The target was a thermonuclease family protein from Priestia megaterium, possibly just one domain of it, and the binder was a 113-residue nanobody.

Target sequence: MPELIKDLENSLYHYKAYVFEVTDGDTFKVDWDLGRRTTADEIIRFSRINAIELKDDGGEAAKKFTAERVENKTVILKTELDKRGKTKYGGFDRFLAEVYYQTEEGWVNLNDELLEAGLAVIYKRK

Starting nanobody: DVQLVESGGGLVQPGGSLRLSCAASESNYFRGDTAWYRQGPGEQRELVAVIFSDGDTFYADSVKGRFTISRDNAKNMVYLLMSNLRPEDTAVYYCNRIGKGPWGQGTQVTVSS

Structure prediction before any mutation:
Amino acid sequence: MPELIKDLENSLYHYKAYVFEVTDGDTFKVDWDLGRRTTADEIIRFSRINAIELKDDGGEAAKKFTAERVENKTVILKTELDKRGKTKYGGFDRFLAEVYYQTEEGWVNLNDELLEAGLAVIYKRK
Amino acid sequence: DVQLVESGGGLVQPGGSLRLSCAASESNYFRGDTAWYRQGPGEQRELVAVIFSDGDTFYADSVKGRFTISRDNAKNMVYLLMSNLRPEDTAVYYCNRIGKGPWGQGTQVTVSS
């Protein structure tokens, strides 16, 4: 009994990733789970937001908030896409993502949670 | 749905003190990361103080040294002790676990001569 999946393309570019180090409130390192035996450290940056900087009073709180939710756990990352619809790849580049972690109530968008907690502000490039 | 009840607000002179209390209808609700927020007229709700699940605390710069957040897990209560109050502390104060809704009605704090 096949169902139509009307947003199938939107489900692409979601990746399971193991978080082994949170470096600050909006940046962490992962093992990227591509279903292959090759692993590399990837640096993930939260899309849309800037967390409070570590050197500022709230920076350690932002880091702790993020670490409590994702450090040493597997998350789902929805990566940002380039103009061609592909995940940006590069040695020194950070991947931008929406970060989802699991709770008893379901998956939670941590980007939004940091904003609601007052530990991050919306980041605008323009 | 959890019910949150903030209390302890009132009218106080500059330099005065108040102790806010927050109760939740769900037991053990405040064992998680919990915060006090405030909202002044025409302003967005802003973070005031956090108490993390492990007991660590964080305060906004505007209240550091004057406010103290605390938690009593046995009573399922969170408190905000406010001292040396200033007119700019005037706001409706809310409590909740961080990242959770819904919100309570809040408790009004007014600091005025």

The site on the target centered on a helix bearing A61, K64, F65, E68 and R69, along with helical E113, E116 and A117, strand residue Y101, and loop residues D57, G58, T103, E105 and L119. Numbering is sequential along each chain, so nanobody positions follow no antibody scheme. All structures and binding effects here are computed and would need testing at the bench. Each round mutated the best design so far, the template, and was compared with it.

Round 1 made D33V/F52L in the nanobody. D33, in CDR1, formed a salt bridge with target R69 while lying near the like-charged E68, and F52, in CDR2, packed against target A61, K64 and F65. The pair was predicted to destabilize the complex. No reliable pose emerged, and either the lost charge or the lost ring could have been responsible.

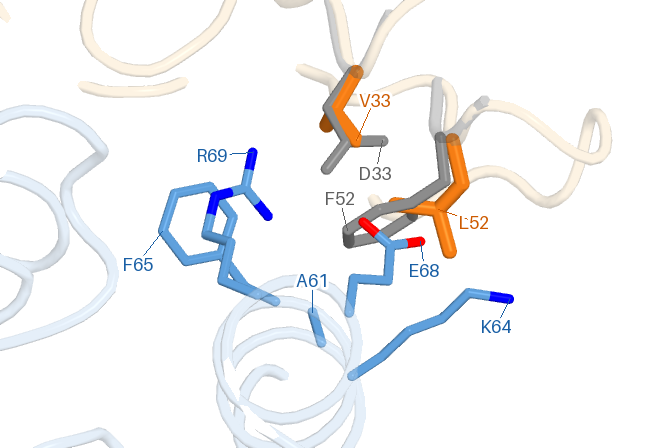
D33V/F52L overlaid on the template's pose near target A61, K64, F65, E68 and R69, with old side chains gray, new ones orange and target residues blue. Throughout, dashed lines are the polar contacts of just the one model drawn; the text counts only contacts that most of the models share.

Round 2 tried D33L alone, replacing the partner of target R69. This was expected to reduce affinity. The variant could not be placed with confidence, suggesting that the salt bridge was worth more than any relief from repulsion by target E68.

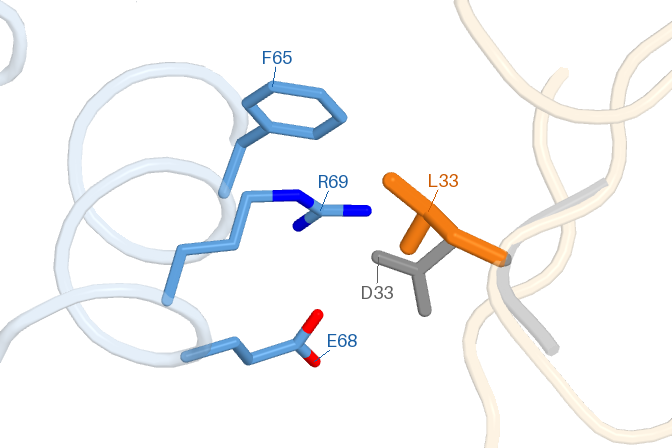
D33L overlaid on the template's pose, with target F65, E68 and R69.

In round 3, F52S/I98V shrank both the ring on the target helix and CDR3's I98, which rested on target F65 and A117. The prediction was a less stable complex, with no dependable pose. Both mutations removed nonpolar surface around target F65, a plausible cause.

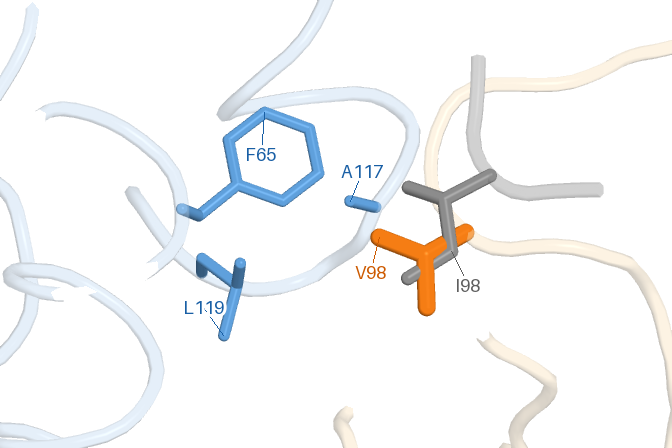
I98V with target F65, A117 and L119.

Round 4, F52Y/D54Q, added a hydroxyl to that ring and neutralized CDR2's D54, which paired with target K64 close to E68. Affinity was expected to fall. With the binding mode unresolved, I could not separate a poorly accommodated hydroxyl from a lost salt bridge.

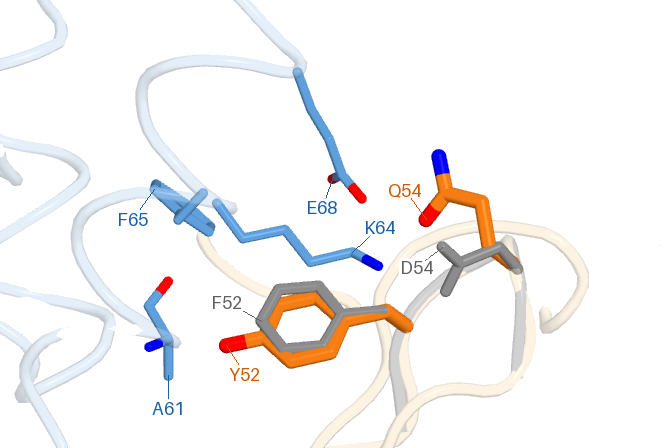
F52Y/D54Q overlaid on the template's pose, with target A61, K64, F65 and E68.

Round 5 put F52K by itself at the contact with target A61, K64 and F65. It was predicted to destabilize the complex and gave no convincing pose. Lysine lacks the broad face of phenylalanine and would bring positive charge near target K64, so it probably suited this patch badly.

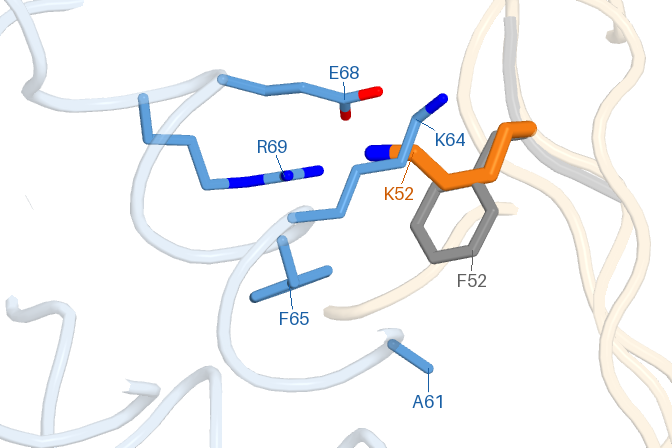
F52K overlaid on the template's pose, with target A61, K64, F65, E68 and R69.

Round 6 combined F58Q/I98D. CDR2's F58 had lain against target G58 and A61, and I98 against target F65 and A117. Lower affinity was expected, and the docking was uncertain. Two nonpolar contacts had become polar at once, and burying an aspartate would likely be costly.

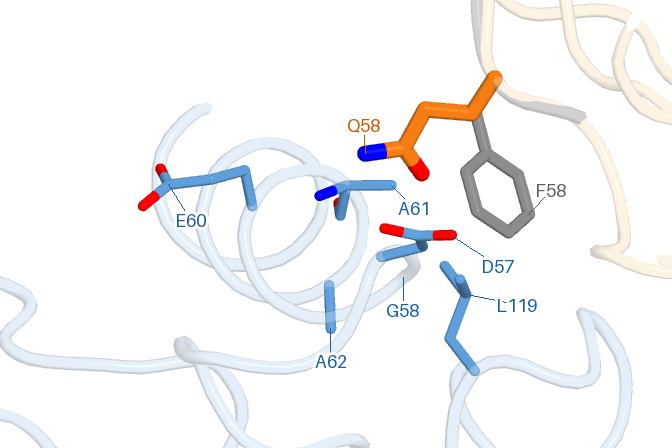
F58Q overlaid on the template's pose, with target D57, G58, A61 and L119.

F52L/I98V, in round 7, kept both of these neighbors of target F65 hydrophobic but made them smaller. The complex was predicted to be destabilized, again without a trustworthy pose. Hydrophobicity alone was apparently not enough at one or both positions.

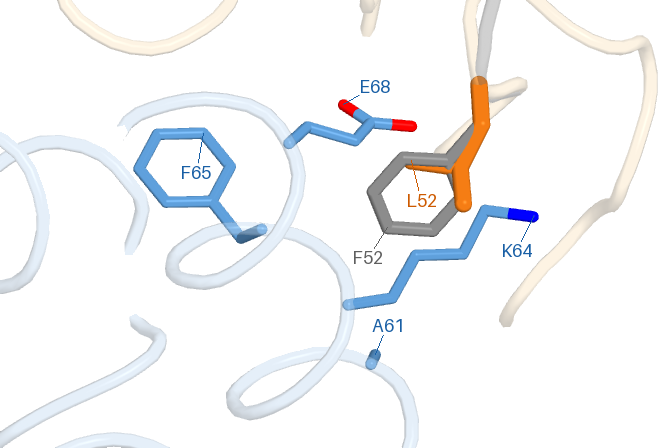
F52L overlaid on the template's pose, with target A61, K64, F65 and E68.

Round 8 tested F58H/I98V, altering the ring over target G58 and A61 and the side chain on target F65 and A117. These mutations were expected to reduce affinity. No firm pose showed why, though a smaller, more polar ring and a shorter branch might each cover the target less well.

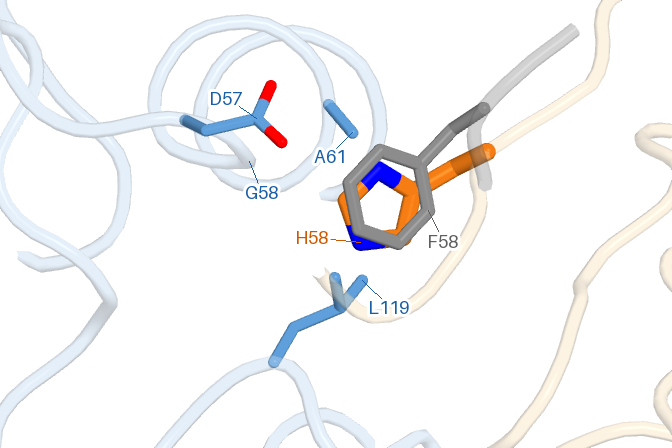
F58H with target D57, G58, A61 and L119.

In round 9, F52I/S53I changed the ring on the target helix and its CDR2 neighbor, a serine that only grazed target E68. Destabilization was predicted, and the placement was unreliable. Losing the ring could account for this, as could crowding from adjacent branched side chains.

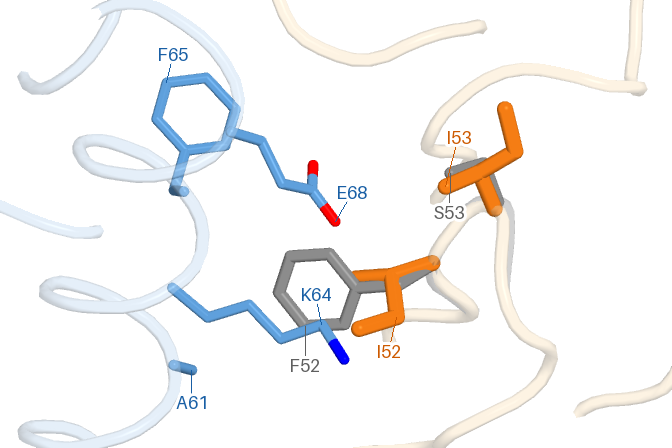
F52I/S53I overlaid on the template's pose, with target A61, K64, F65 and E68.

Round 10 offered D33M, a flexible, neutral replacement for the aspartate paired with target R69. It was expected to lower affinity and yielded no credible pose. Methionine fared like leucine, which pointed to the missing carboxylate more than to a particular shape.

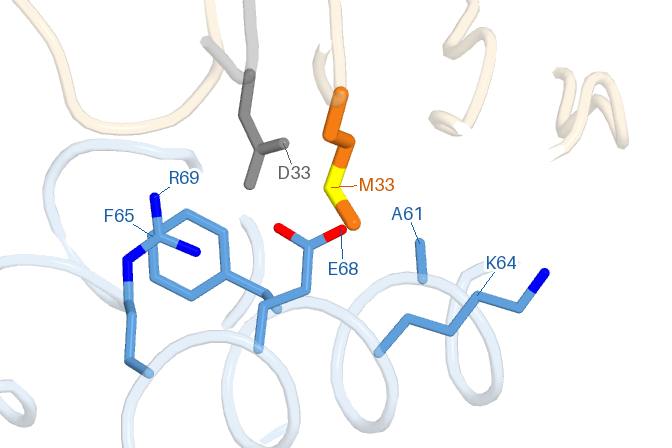
D33M with target A61, K64, F65, E68 and R69.

Round 11 introduced I98P at the CDR3 contact with target F65 and A117. This was predicted to stabilize the complex greatly, and the variant became the template. Proline kept both contacts, while nanobody framework residue Y37 gained a hydrogen bond to the backbone of target A117 and nanobody F58 now also packed against target D57. Since proline restricts the backbone, it may have held CDR3 in a shape that seated the whole binding face better.

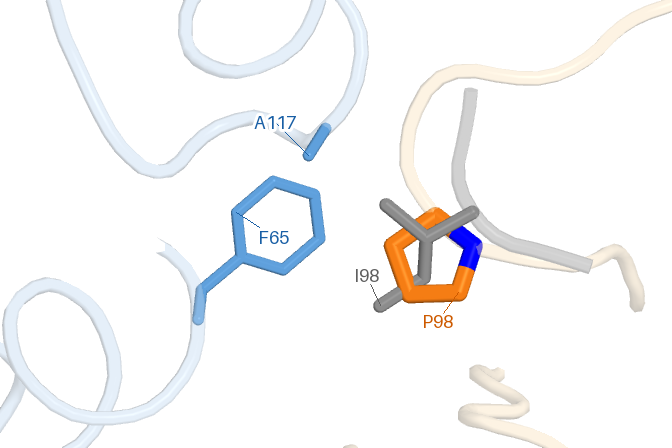
I98P with target F65 and A117.

Round 12 made D33I/G99V, replacing the partner of target R69 and a CDR3 glycine that brushed target E113, E116 and A117. Affinity was expected to drop sharply, and no pose was well defined. The salt bridge was again forfeited, and valine may also have been hard to fit where there had been no side chain.

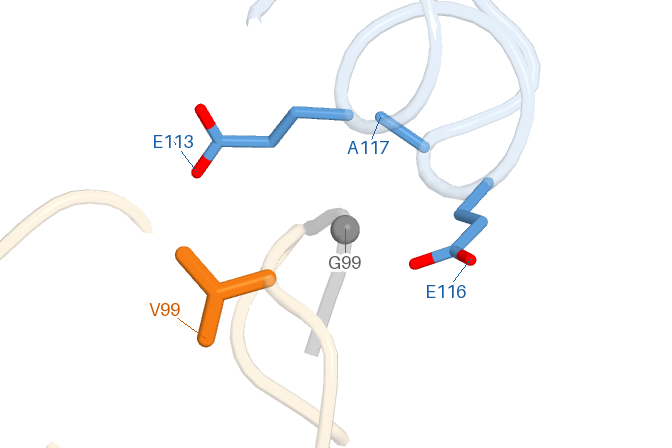
G99V overlaid on the template's pose, with target E113, E116 and A117.

Round 13 brought T57L/F58Y to CDR2. T57 had no consistent contact with the target, while F58 packed against target D57, G58 and A61. The pair was expected to enhance affinity and was carried into the template. Y58 stayed on target G58 and A61 and hydrogen-bonded to target D57, although the nanobody's own K64 lost its salt bridge to that aspartate. Nanobody L57 made no lasting contact either, so the hydroxyl was the likelier contributor, but neither mutation was tested alone.

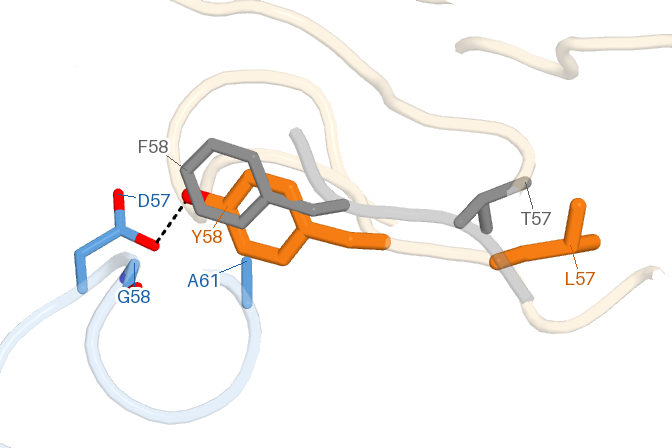
T57L/F58Y with target D57, G58 and A61.

In round 14, Y58F/P98R removed the hydroxyl bonded to target D57 and replaced the proline on target F65 and A117. Strong destabilization was predicted, with no secure pose. Phenylalanine had been compatible with binding in earlier models, so I suspected mainly the arginine, long and charged at a nonpolar contact.

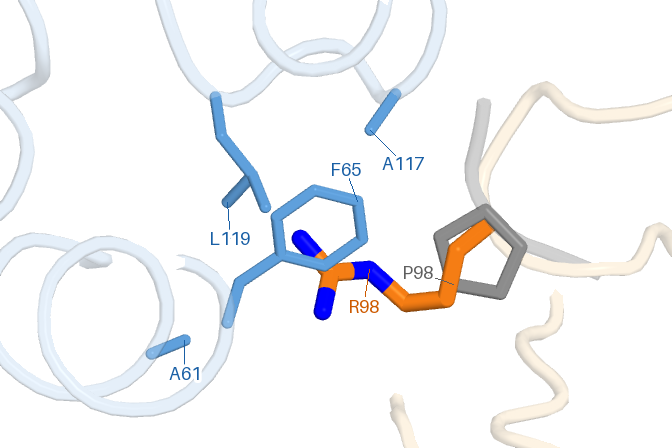
P98R overlaid on the template's pose, with target A61, F65, A117 and L119.

Round 15 applied G99N/K100G to CDR3. G99 lightly touched target E113, E116 and A117, and K100, paired with target E105 in the starting design, by now formed a salt bridge with E113. The mutations were expected to reduce affinity substantially. The pose became uncertain, perhaps because the loop had lost its positive charge, or because moving the glycine changed its shape.

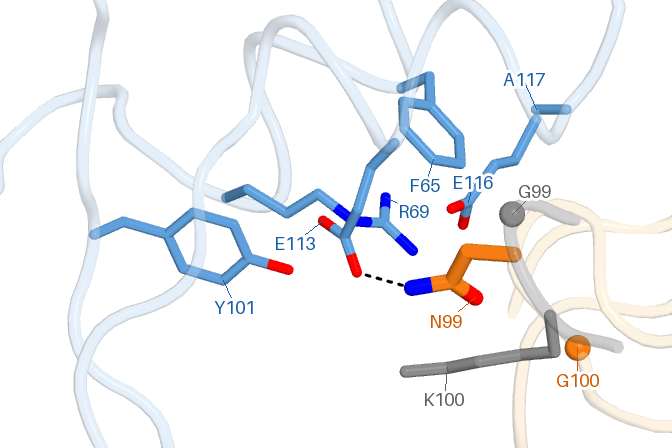
G99N/K100G with target F65, R69, Y101, E113, E116 and A117.

Round 16, D33N/P98L, swapped the acid facing target R69 for its amide and the proline on target F65 and A117 for leucine. The predicted complex was much less stable and had no reliable geometry. Asparagine cannot form a salt bridge and leucine lacks proline's backbone constraint, and either might have mattered.

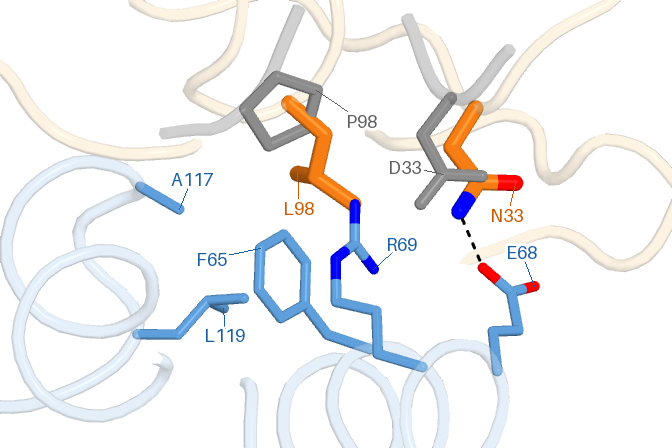
D33N/P98L with target F65, E68, R69, A117 and L119.

Round 17 made N28T/K100R. N28, in CDR1, had no persistent target contact, and K100 paired with target E113. This variant was predicted to stabilize the complex and became the template. R100 formed salt bridges with both target E105 and E113 and packed against the latter, while nanobody T28 still made no steady contact. The broad guanidinium group probably helped by spanning the two acids, though an indirect effect of N28T could not be excluded.

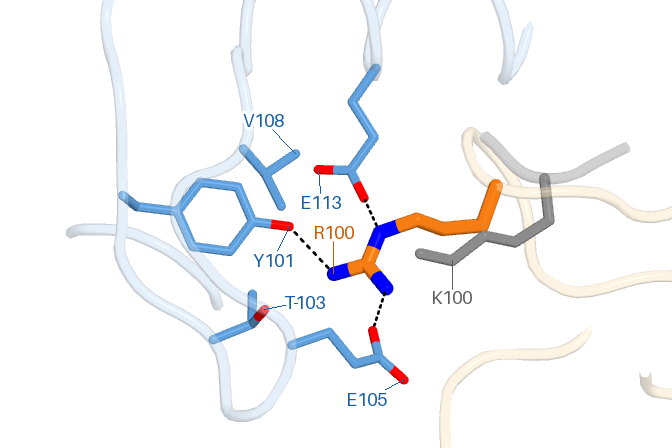
K100R with target Y101, T103, E105, V108 and E113.

That design was the best overall, carrying N28T/T57L/F58Y/I98P/K100R. Its interface was modelled with confidence, and its expected affinity was far above that of the starting nanobody.

Final nanobody: DVQLVESGGGLVQPGGSLRLSCAASESTYFRGDTAWYRQGPGEQRELVAVIFSDGDLYYADSVKGRFTISRDNAKNMVYLLMSNLRPEDTAVYYCNRPGRGPWGQGTQVTVSS

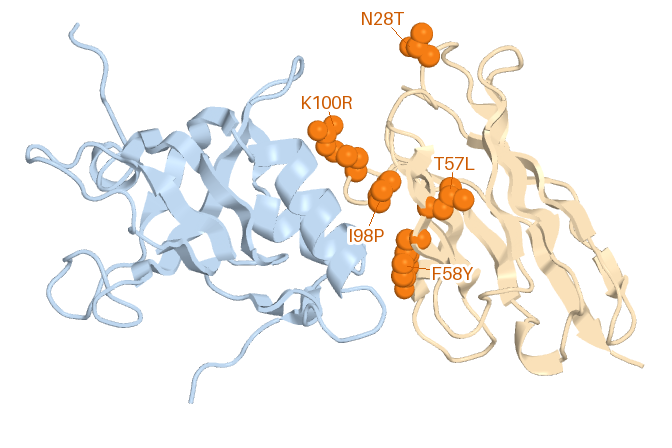
The final complex, with the target pale blue, the nanobody pale orange and side chains that differ from the start as orange spheres.

For this target, the predictions favored nonpolar packing around its F65, bordered by complementary charges. In the binder, that meant phenylalanine at 52 against target A61, K64, F65 and E68, and proline at 98 against target F65 and A117, the mutation with the largest predicted gain. Tyrosine at 58 covered target G58 and A61 while hydrogen-bonding to target D57. The framework took part too, with Y37 on target A117, L47 on target L119 and D61 on target D57. Around this core, the favored binder had aspartate at 33 for target R69, aspartates at 54 and 56 for target K64, and arginine at 100 for target E105 and E113.

The predictions argued against neutralizing binder D33, despite its proximity to target E68, and against replacing F52. Variants with charged or other aliphatic residues at 98, glutamine or histidine at 58, a side chain at 99 or no positive charge at 100 also fared worse, but each carried a second mutation, so those cautions are less certain.